Shaping a minibinder against an Oscillatoriales acetyltransferase domain

The chemical problem at this site is to cover exposed aliphatic and aromatic side chains while also accommodating the arginines, histidines and glutamates around them. The target is an N-acetyltransferase domain-containing protein from Oscillatoriales, possibly just one domain of it, and the binder is a helical protein of 64 residues.

Target: MLAIRREAVDIVCPLIRGDYLFNPIEVTIKSPKSYRKAVYRIAQFFRREFDYDFAQYGYEGEENDPDCVAFLWIHPEAGARGKEFQVPCIGACCFRLRQSGYALQWIWIHPYFRRQGLLSEAWTKFRDRFGEFDVDRPLSDAMKAFLNKQSVGARHD

Starting binder: SSDEDADAIIEAAVEFVKEHPEITEESVKEFEEILREKFPDVVDEDDVQELAYTLLFIVKLELR

Folding the sequences together gives this model.
């Protein structure tokens, strides 16, 4: 029996076109506007879910956000499609350059895709890209649990 | 919006994916028309394309 939940209908994902060699896709000020707009749309989902006044990402006036490196998750099945096919974007996060280095400012994953290891799979890439980085507060219960699992795994090294 | 409406839309997508095993731009446009025809009072025209892609990709994943 197929158990598809209403989140598949309630929350529509922004769409992009491009070369889907990576998931998540690194998005900077030099990335296509459509990718930056997709990150912005997902930042609005984060803002609404966590009751902030403003999206924590800007995509117009590119100089406004030179210190932000975002990552955009596409649907897991999209990578096999080829670069001209539109695909739904199911999550995003933003790393912001601070005085002490980069910090993970926010992350939002579409509810249907949560707890499927997307952040865990990406975490090694984030460590390679940024080294040690902070995670901005406040932390959700899910983020607290995720970070606890990461610290336990790291103790052996 | 309602649970009955959501269930009906999901069921339409499941039936569509069973008959269209490959998601293409052409099949997505066909599903958009089905959404417009069967659910005109529920589906927002501004969102119909994104809804079609979101839903068909989720259903495709679940049916694998």
């Amino acid at each position: 029996m197929l158990a598809i939940r209403r989140e598949a209908v309630d929350i529509v994902c922004p769409l992009i076109r491009g070369d889907y060699l990576f998931n998540p896709i690194e998005v900077t000020i030099k990335s296509p506007k459509s990718y930056r707009k997709a990150v912005y749309r997902i930042a609005q989902f984060f803002r609404r879910e966590f009751d902030y006044d403003f999206a924590q990402y800007g995509y117009e006036g590119e100089e406004n956000d030179p210190d932000c490196v975002a990552f955009l998750w596409i649907h897991p099945e999209a990578g096999a499609r080829g670069k001209e096919f539109q695909v739904p974007c199911i999550g995003a996060c933003c790393f912001r350059l601070r005085q002490s280095g980069y910090a993970l400012q926010w992350i939002w994953i579409h509810p249907y895709f949560r707890r499927q290891g997307l952040l865990s799979e990406a975490w090694t890439k984030f460590r390679d890209r940024f080294g040690e980085f902070d995670v901005d507060r406040p932390l959700s219960d899910a983020m607290k649990a995720f970070l606890n699992k990461q610290s336990v795994g790291a103790r052996h090294d | 919006s309602s649970d009955e409406d959501a269930d009906a839309i999901i069921e339409a997508a499941v039936e569509f994916v069973k008959e269209h095993p490959e998601i293409t731009e052409e099949s997505v446009k066909e599903f958009e028309e089905i959404l417009r025809e069967k659910f005109p009072d529920v589906v927002d025209e501004d969102d119909v394309q994104e809804l079609a892609y979101t839903l068909l990709f989720i259903v495709k994943l679940e049916l694998r």

Nothing here is measured in a lab: the structures are predicted, and each effect is judged from the modelled interface. Every design applies a few swaps to the parent, the best binder so far.

1. With E25F and E62A, predicted affinity falls. In the binder's second helix, Phe25 still touches target Phe85 but cannot replace the salt bridge from Glu25 to target Arg17. In the third helix, Ala62 is too short to reach target Leu2 or Tyr112, to which Glu62 hydrogen-bonds. Either loss could be responsible.

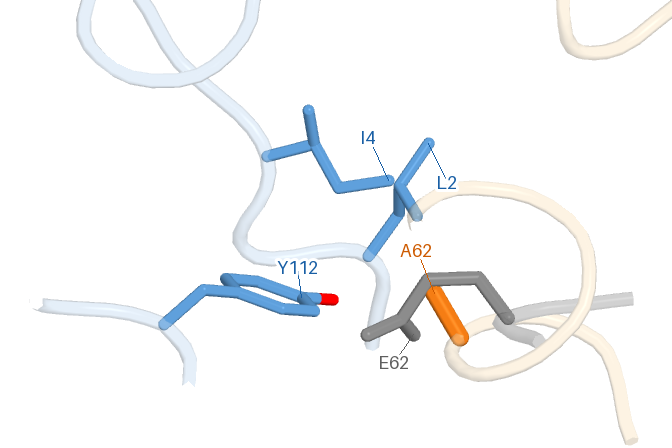
E62A beside target Leu2, Ile4 and Tyr112, with the old side chain gray, the new one orange and target residues blue. Here and below, any dashes link polar atoms that lie close in one sampled model; the text counts only contacts that most of the models share.

2. A6M, F57N and L61A together rank far worse, and the complex cannot be modelled reliably. In the parent, Ala6 rests on target Arg6, Phe57 on target His75, Phe85 and Pro88, and Leu61 on target His75 and Glu77. Stripping nonpolar surface from successive turns of the third helix is a plausible cause.

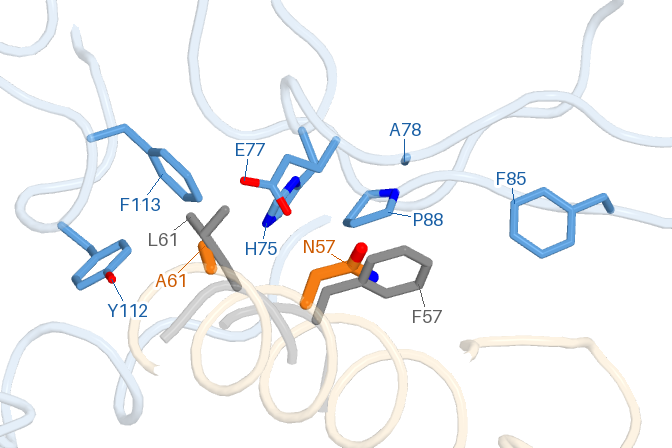
F57N and L61A with target His75, Glu77, Phe85 and Pro88.

3. The design carrying E22V and L63W is disfavored by the calculation. Neither loop position 22 nor third-helix position 63 touches the target consistently, before or after. Small shifts elsewhere, including binder Asp47 leaving target Val12, offer no clear explanation.

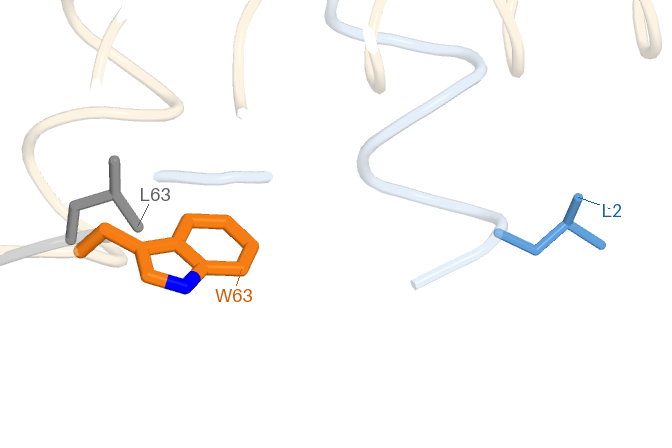
L63W with target Leu2.

4. Combining A6L, Y53W and L61E gives a binder predicted to bind more weakly. Leu6 adds contact with target Val9, while Trp53 keeps target Leu15 but trades Phe85 and Gln86 for Pro88. Glu61 abandons the leucine's packing on target His75 and Glu77 and hydrogen-bonds to target Gln116, perhaps a poor exchange for nonpolar cover.

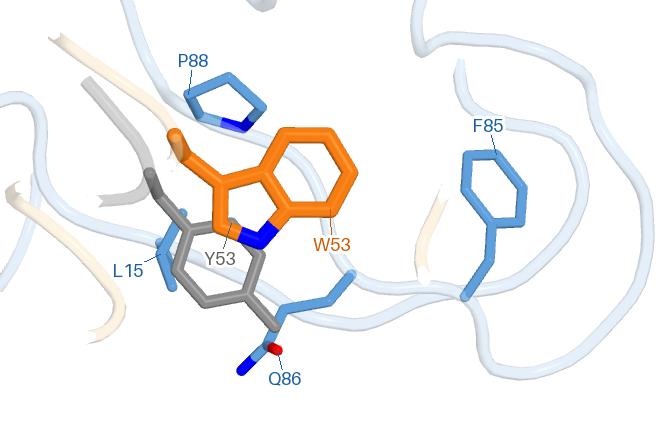
Y53W among target Leu15, Phe85, Gln86 and Pro88.

5. Predicted affinity falls steeply with V14S and E25Q. Neutral Gln25 hydrogen-bonds to the backbone of target Glu84, but the salt bridge to target Arg17 is gone, as in design 1. Binder Val14 only grazes target Ile4, so any further cost of serine may come from destabilizing the binder's first helix.

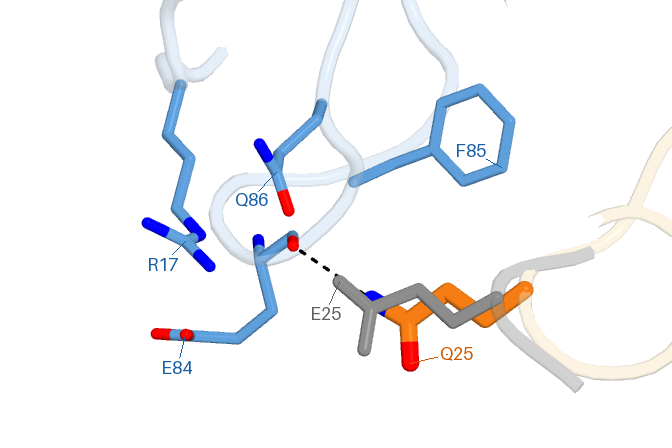
E25Q near target Arg17, Glu84 and Phe85.

6. Q49E, E62I and L63N, all in the third helix, rank worse. Glu49 stays on target Leu15 and adds a hydrogen bond to target Gln86, while position 63 remains out of contact. Ile62 lies against target Ile4 and Tyr112 but loses Leu2 and cannot hydrogen-bond to the tyrosine, which may be the cost.

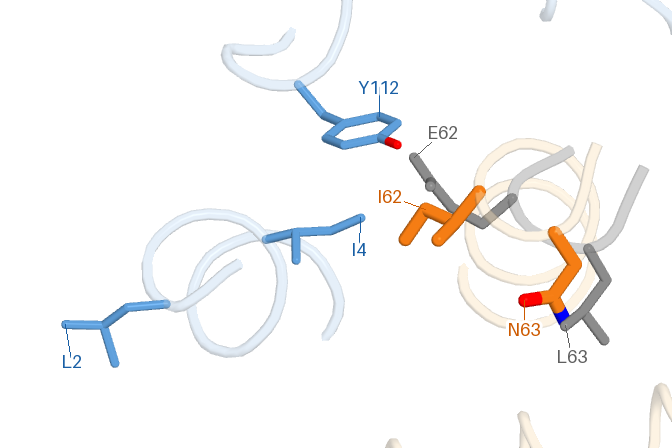
E62I and L63N with target Leu2, Ile4 and Tyr112.

7. F57W with I58L leaves the ranking essentially unchanged, and the parent stays. Trp57 keeps target His75 and Pro88, exchanging Phe85 for Glu77 and Ala78. Leu58 meets the same target residues as isoleucine: Ala8, Tyr112 and Phe113. Both swaps preserve hydrophobic bulk, which may be why they are tolerated.

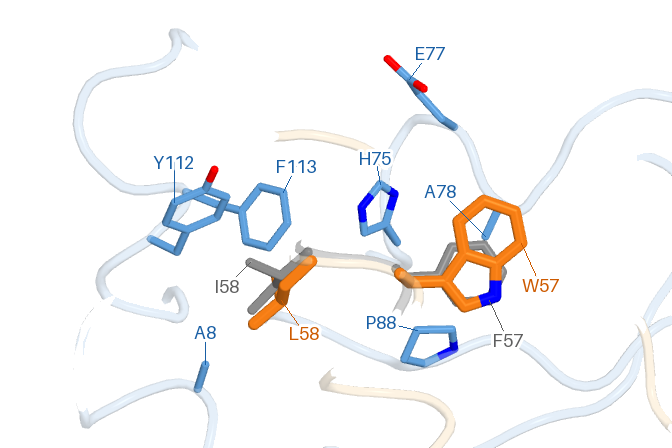
F57W and I58L with target Ala8, His75, Pro88, Tyr112 and Phe113.

8. The set F57L, I58L and E62I is predicted to bind worse. Leu57 holds target His75 and Pro88 without reaching Phe85, and Leu58 retains the old partners. Ile62 now touches only target Tyr112, with no hydrogen bond. Having also appeared in design 6, it is a reasonable suspect.

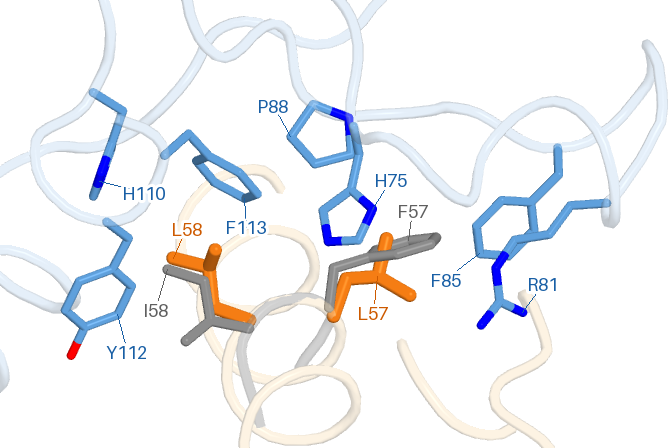
F57L and I58L near target His75, Pro88, Tyr112 and Phe113.

9. The calculation disfavors D3L with F57Y. Near the start of the first helix, Leu3 merely leans on target Arg6, where aspartate pairs with its charge. Tyr57 gains a hydrogen bond to target Arg81 and contact with Ala78, but leaves Phe85. The lost salt bridge may outweigh the gains.

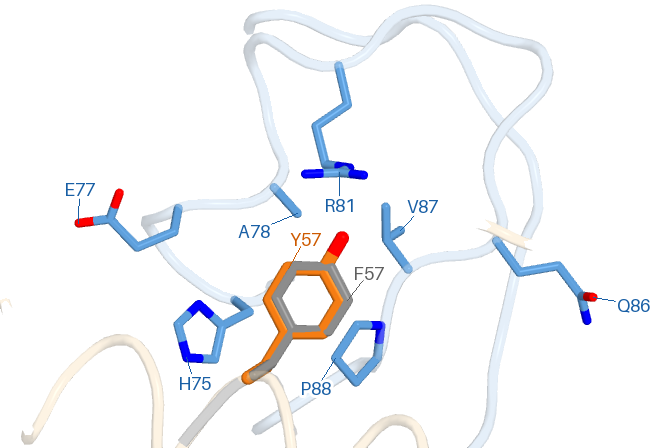
F57Y with target His75, Ala78, Arg81 and Pro88.

10. P40G, Q49E and F57L rank better, and this design becomes the parent. Position 40 lies in a loop with no lasting target contact. Glu49 again hydrogen-bonds to target Gln86, while Leu57 sits on target His75, Glu77 and Pro88, and binder Val28 picks up the vacated Phe85. Both interface swaps fared worse in designs containing E62I, which strengthens that suspicion, although the gain here cannot be assigned to any single swap.

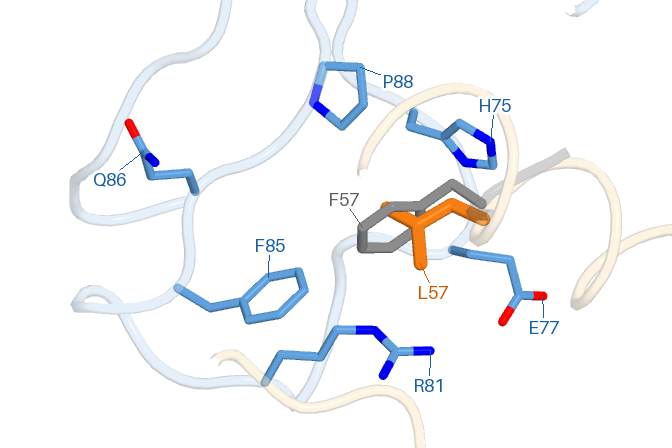
F57L among target His75, Glu77, Phe85 and Pro88.

11. With E50D, Y53F and K60R, the binder is predicted to bind far more weakly. The shorter Asp50 keeps the salt bridge to target Arg41 but loses Cys13. Phe53, lacking the hydroxyl, moves off target Leu15 and Gln86 toward Arg81 and Val87. Arg60 pairs with target Glu77, which lysine only leans on, but approaches the like-charged Arg81. Binder Glu25 and Glu49 also lose their polar partners, suggesting that this whole edge is disturbed.

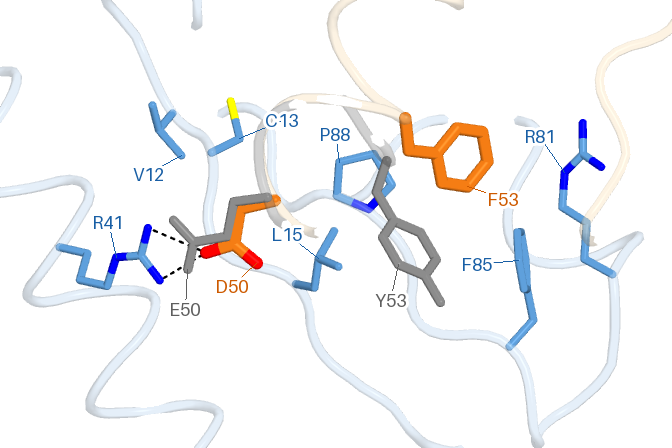
Y53F and E50D with target Cys13, Leu15, Arg41, Arg81 and Phe85.

12. Predicted affinity rises with T54I and L55I, and both are carried into the new parent. Midway along the third helix, Thr54 hydrogen-bonds to the backbone of target Cys13, whereas Ile54 packs against Cys13 and Pro88. Ile55 keeps the leucine's contact with target Val9, and binder Leu57 now reaches target Phe113. Nonpolar filling at 54 seems worth more than the hydrogen bond, though the swaps are not tested separately.

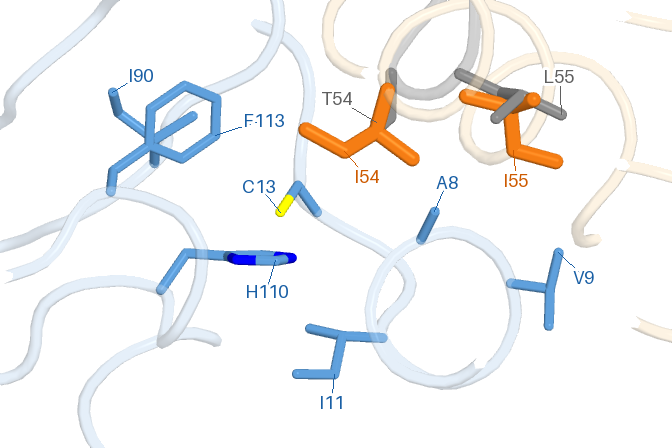
T54I and L55I with target Val9, Cys13 and Phe113.

13. E49D, L51H and I58V are strongly disfavored by the calculation. The shorter Asp49 loses target Gln86 and scarcely reaches Leu15. His51 replaces leucine's packing on target Val9 with a hydrogen bond to its backbone, and Val58 falls short of target Phe113. Each swap reduces nonpolar contact, so the costs may add up.

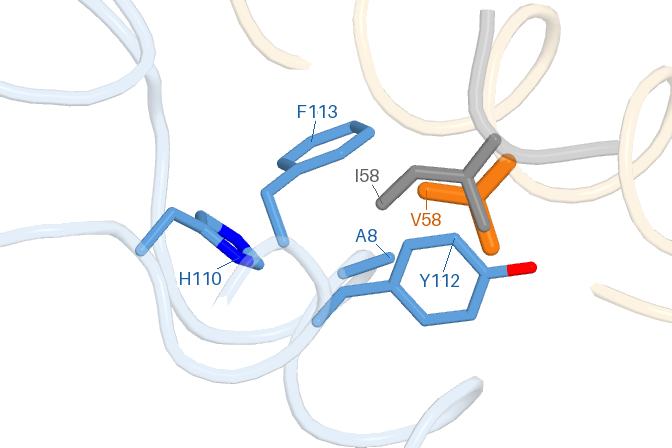
I58V beside target Ala8, Tyr112 and Phe113.

14. The design with D7S, K60Q and E62Y ranks worse. Ser7 gives up the aspartate's salt bridge to target Arg5. Gln60 hydrogen-bonds to target Arg81 in place of the Glu77 backbone, and Tyr62 settles on target Leu2 and Ile4, away from Tyr112. The new contacts apparently fail to repay the old ones.

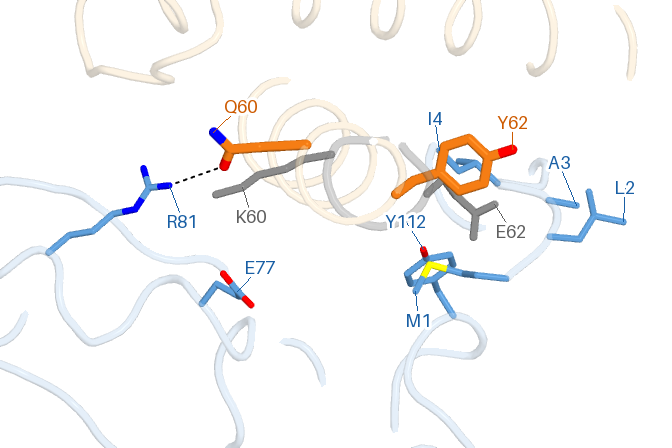
E62Y and K60Q with target Leu2, Ile4, Glu77, Arg81 and Tyr112.

15. E49P, Y53S and L57F send predicted affinity sharply down. Pro49 and Ser53 hardly reach target Leu15, both lose their hold on Gln86, and proline may also strain the helix. Phe57 leaves target Phe113 but contacts Arg81, Phe85 and Pro88. Since the starting binder accommodates that phenylalanine, the other swaps are likelier causes.

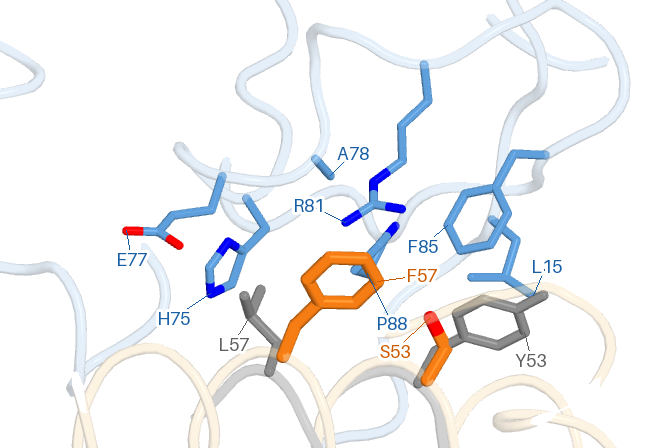
L57F and Y53S with target Leu15, His75, Phe85 and Pro88.

16. A binder bearing E49F, I58L and E62I is predicted to bind far worse, with no dependable placement on the target. The swaps remove the carboxylates that hydrogen-bond to target Gln86 and Tyr112 in the parent. Leu58 is tolerated in design 7, so those losses are the more plausible explanation.

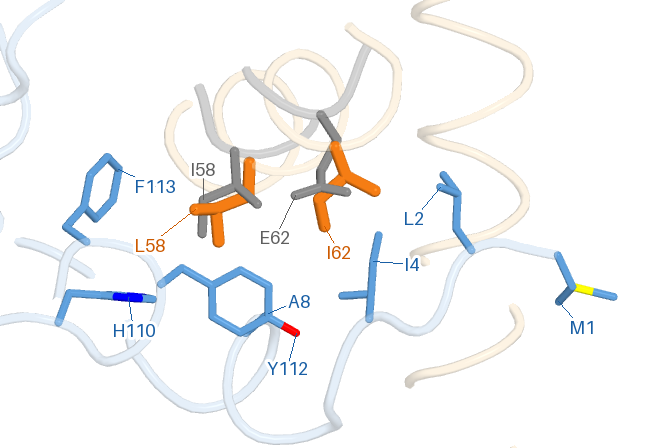
I58L and E62I near target Ala8, Tyr112 and Phe113.

17. I58H with L61E ranks far worse, and no trustworthy arrangement of the complex emerges. In the parent, Ile58 and Leu61 jointly cover target Tyr112 and Phe113. Polar groups would be costly to bury there, and Glu61 could be repelled by target Glu77.

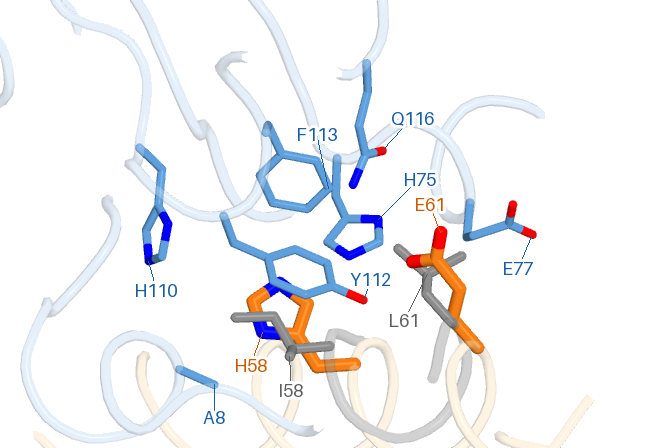
I58H and L61E with target His75, Glu77, Tyr112 and Phe113.

18. For I9F and K60R, predicted affinity falls a long way. Phe9 touches target Val9 as isoleucine does, and Arg60 adds a salt bridge to target Glu77 while keeping the hydrogen bond to its backbone. However, binder Ile58 leaves target Ala8 and binder Leu61 leaves target Tyr112. The bulkier side chains may unseat the helices, but the contacts hardly explain so large a drop.

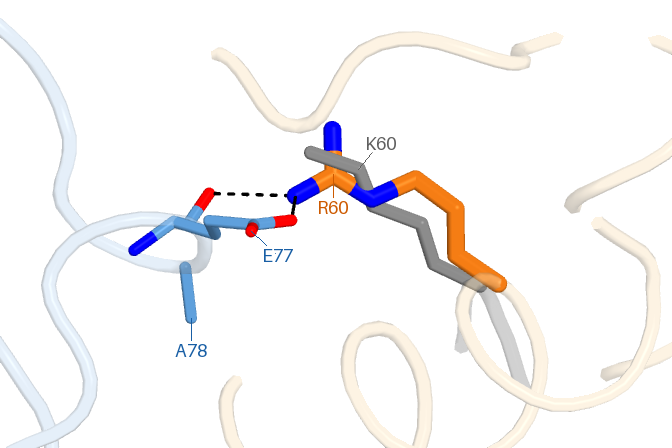
K60R beside target Glu77 and Ala78.

The best binder overall is design 12, which carries P40G, Q49E, T54I, L55I and F57L. It ranks far better than the start, and its interface is predicted with confidence.

Final binder: SSDEDADAIIEAAVEFVKEHPEITEESVKEFEEILREKFGDVVDEDDVEELAYIILLIVKLELR

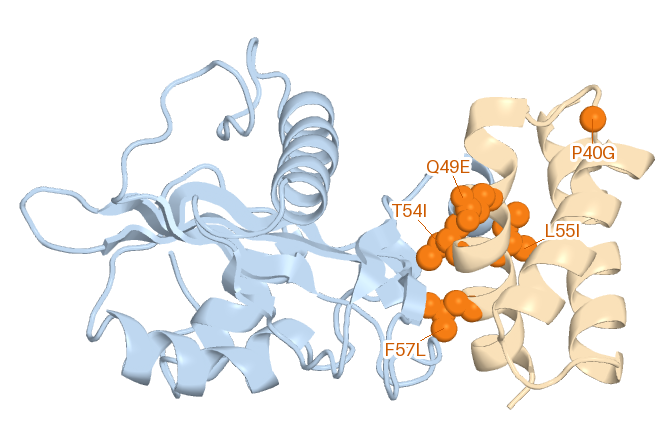
The final complex, with the target pale blue, the binder pale orange and side chains that differ from the start as orange spheres.

The predictions favor a continuous hydrophobic face on the binder's third helix: Leu51 and Ile55 on target Val9, Ile54 on target Cys13 and Pro88, and Leu57, Ile58 and Leu61 across target His75, Tyr112 and Phe113. Position 57 appears to accept leucine or a nonpolar aromatic. Binder Tyr53 covers target Leu15 and Gln86, while Ile9 and Ile10 from the first helix close over target Val9.

Around this face, the favored binder offers acids. Its Asp3, Asp7, Glu25 and Glu50 pair with target Arg6, Arg5, Arg17 and Arg41, respectively, and its Glu49 and Glu62 hydrogen-bond to target Gln86 and Tyr112. Because swaps always come in groups, the lessons for individual positions remain inferences. On that footing, the calculations argue against neutralizing or shortening these acids, putting small or polar residues on the hydrophobic face, or replacing binder Lys60 with arginine.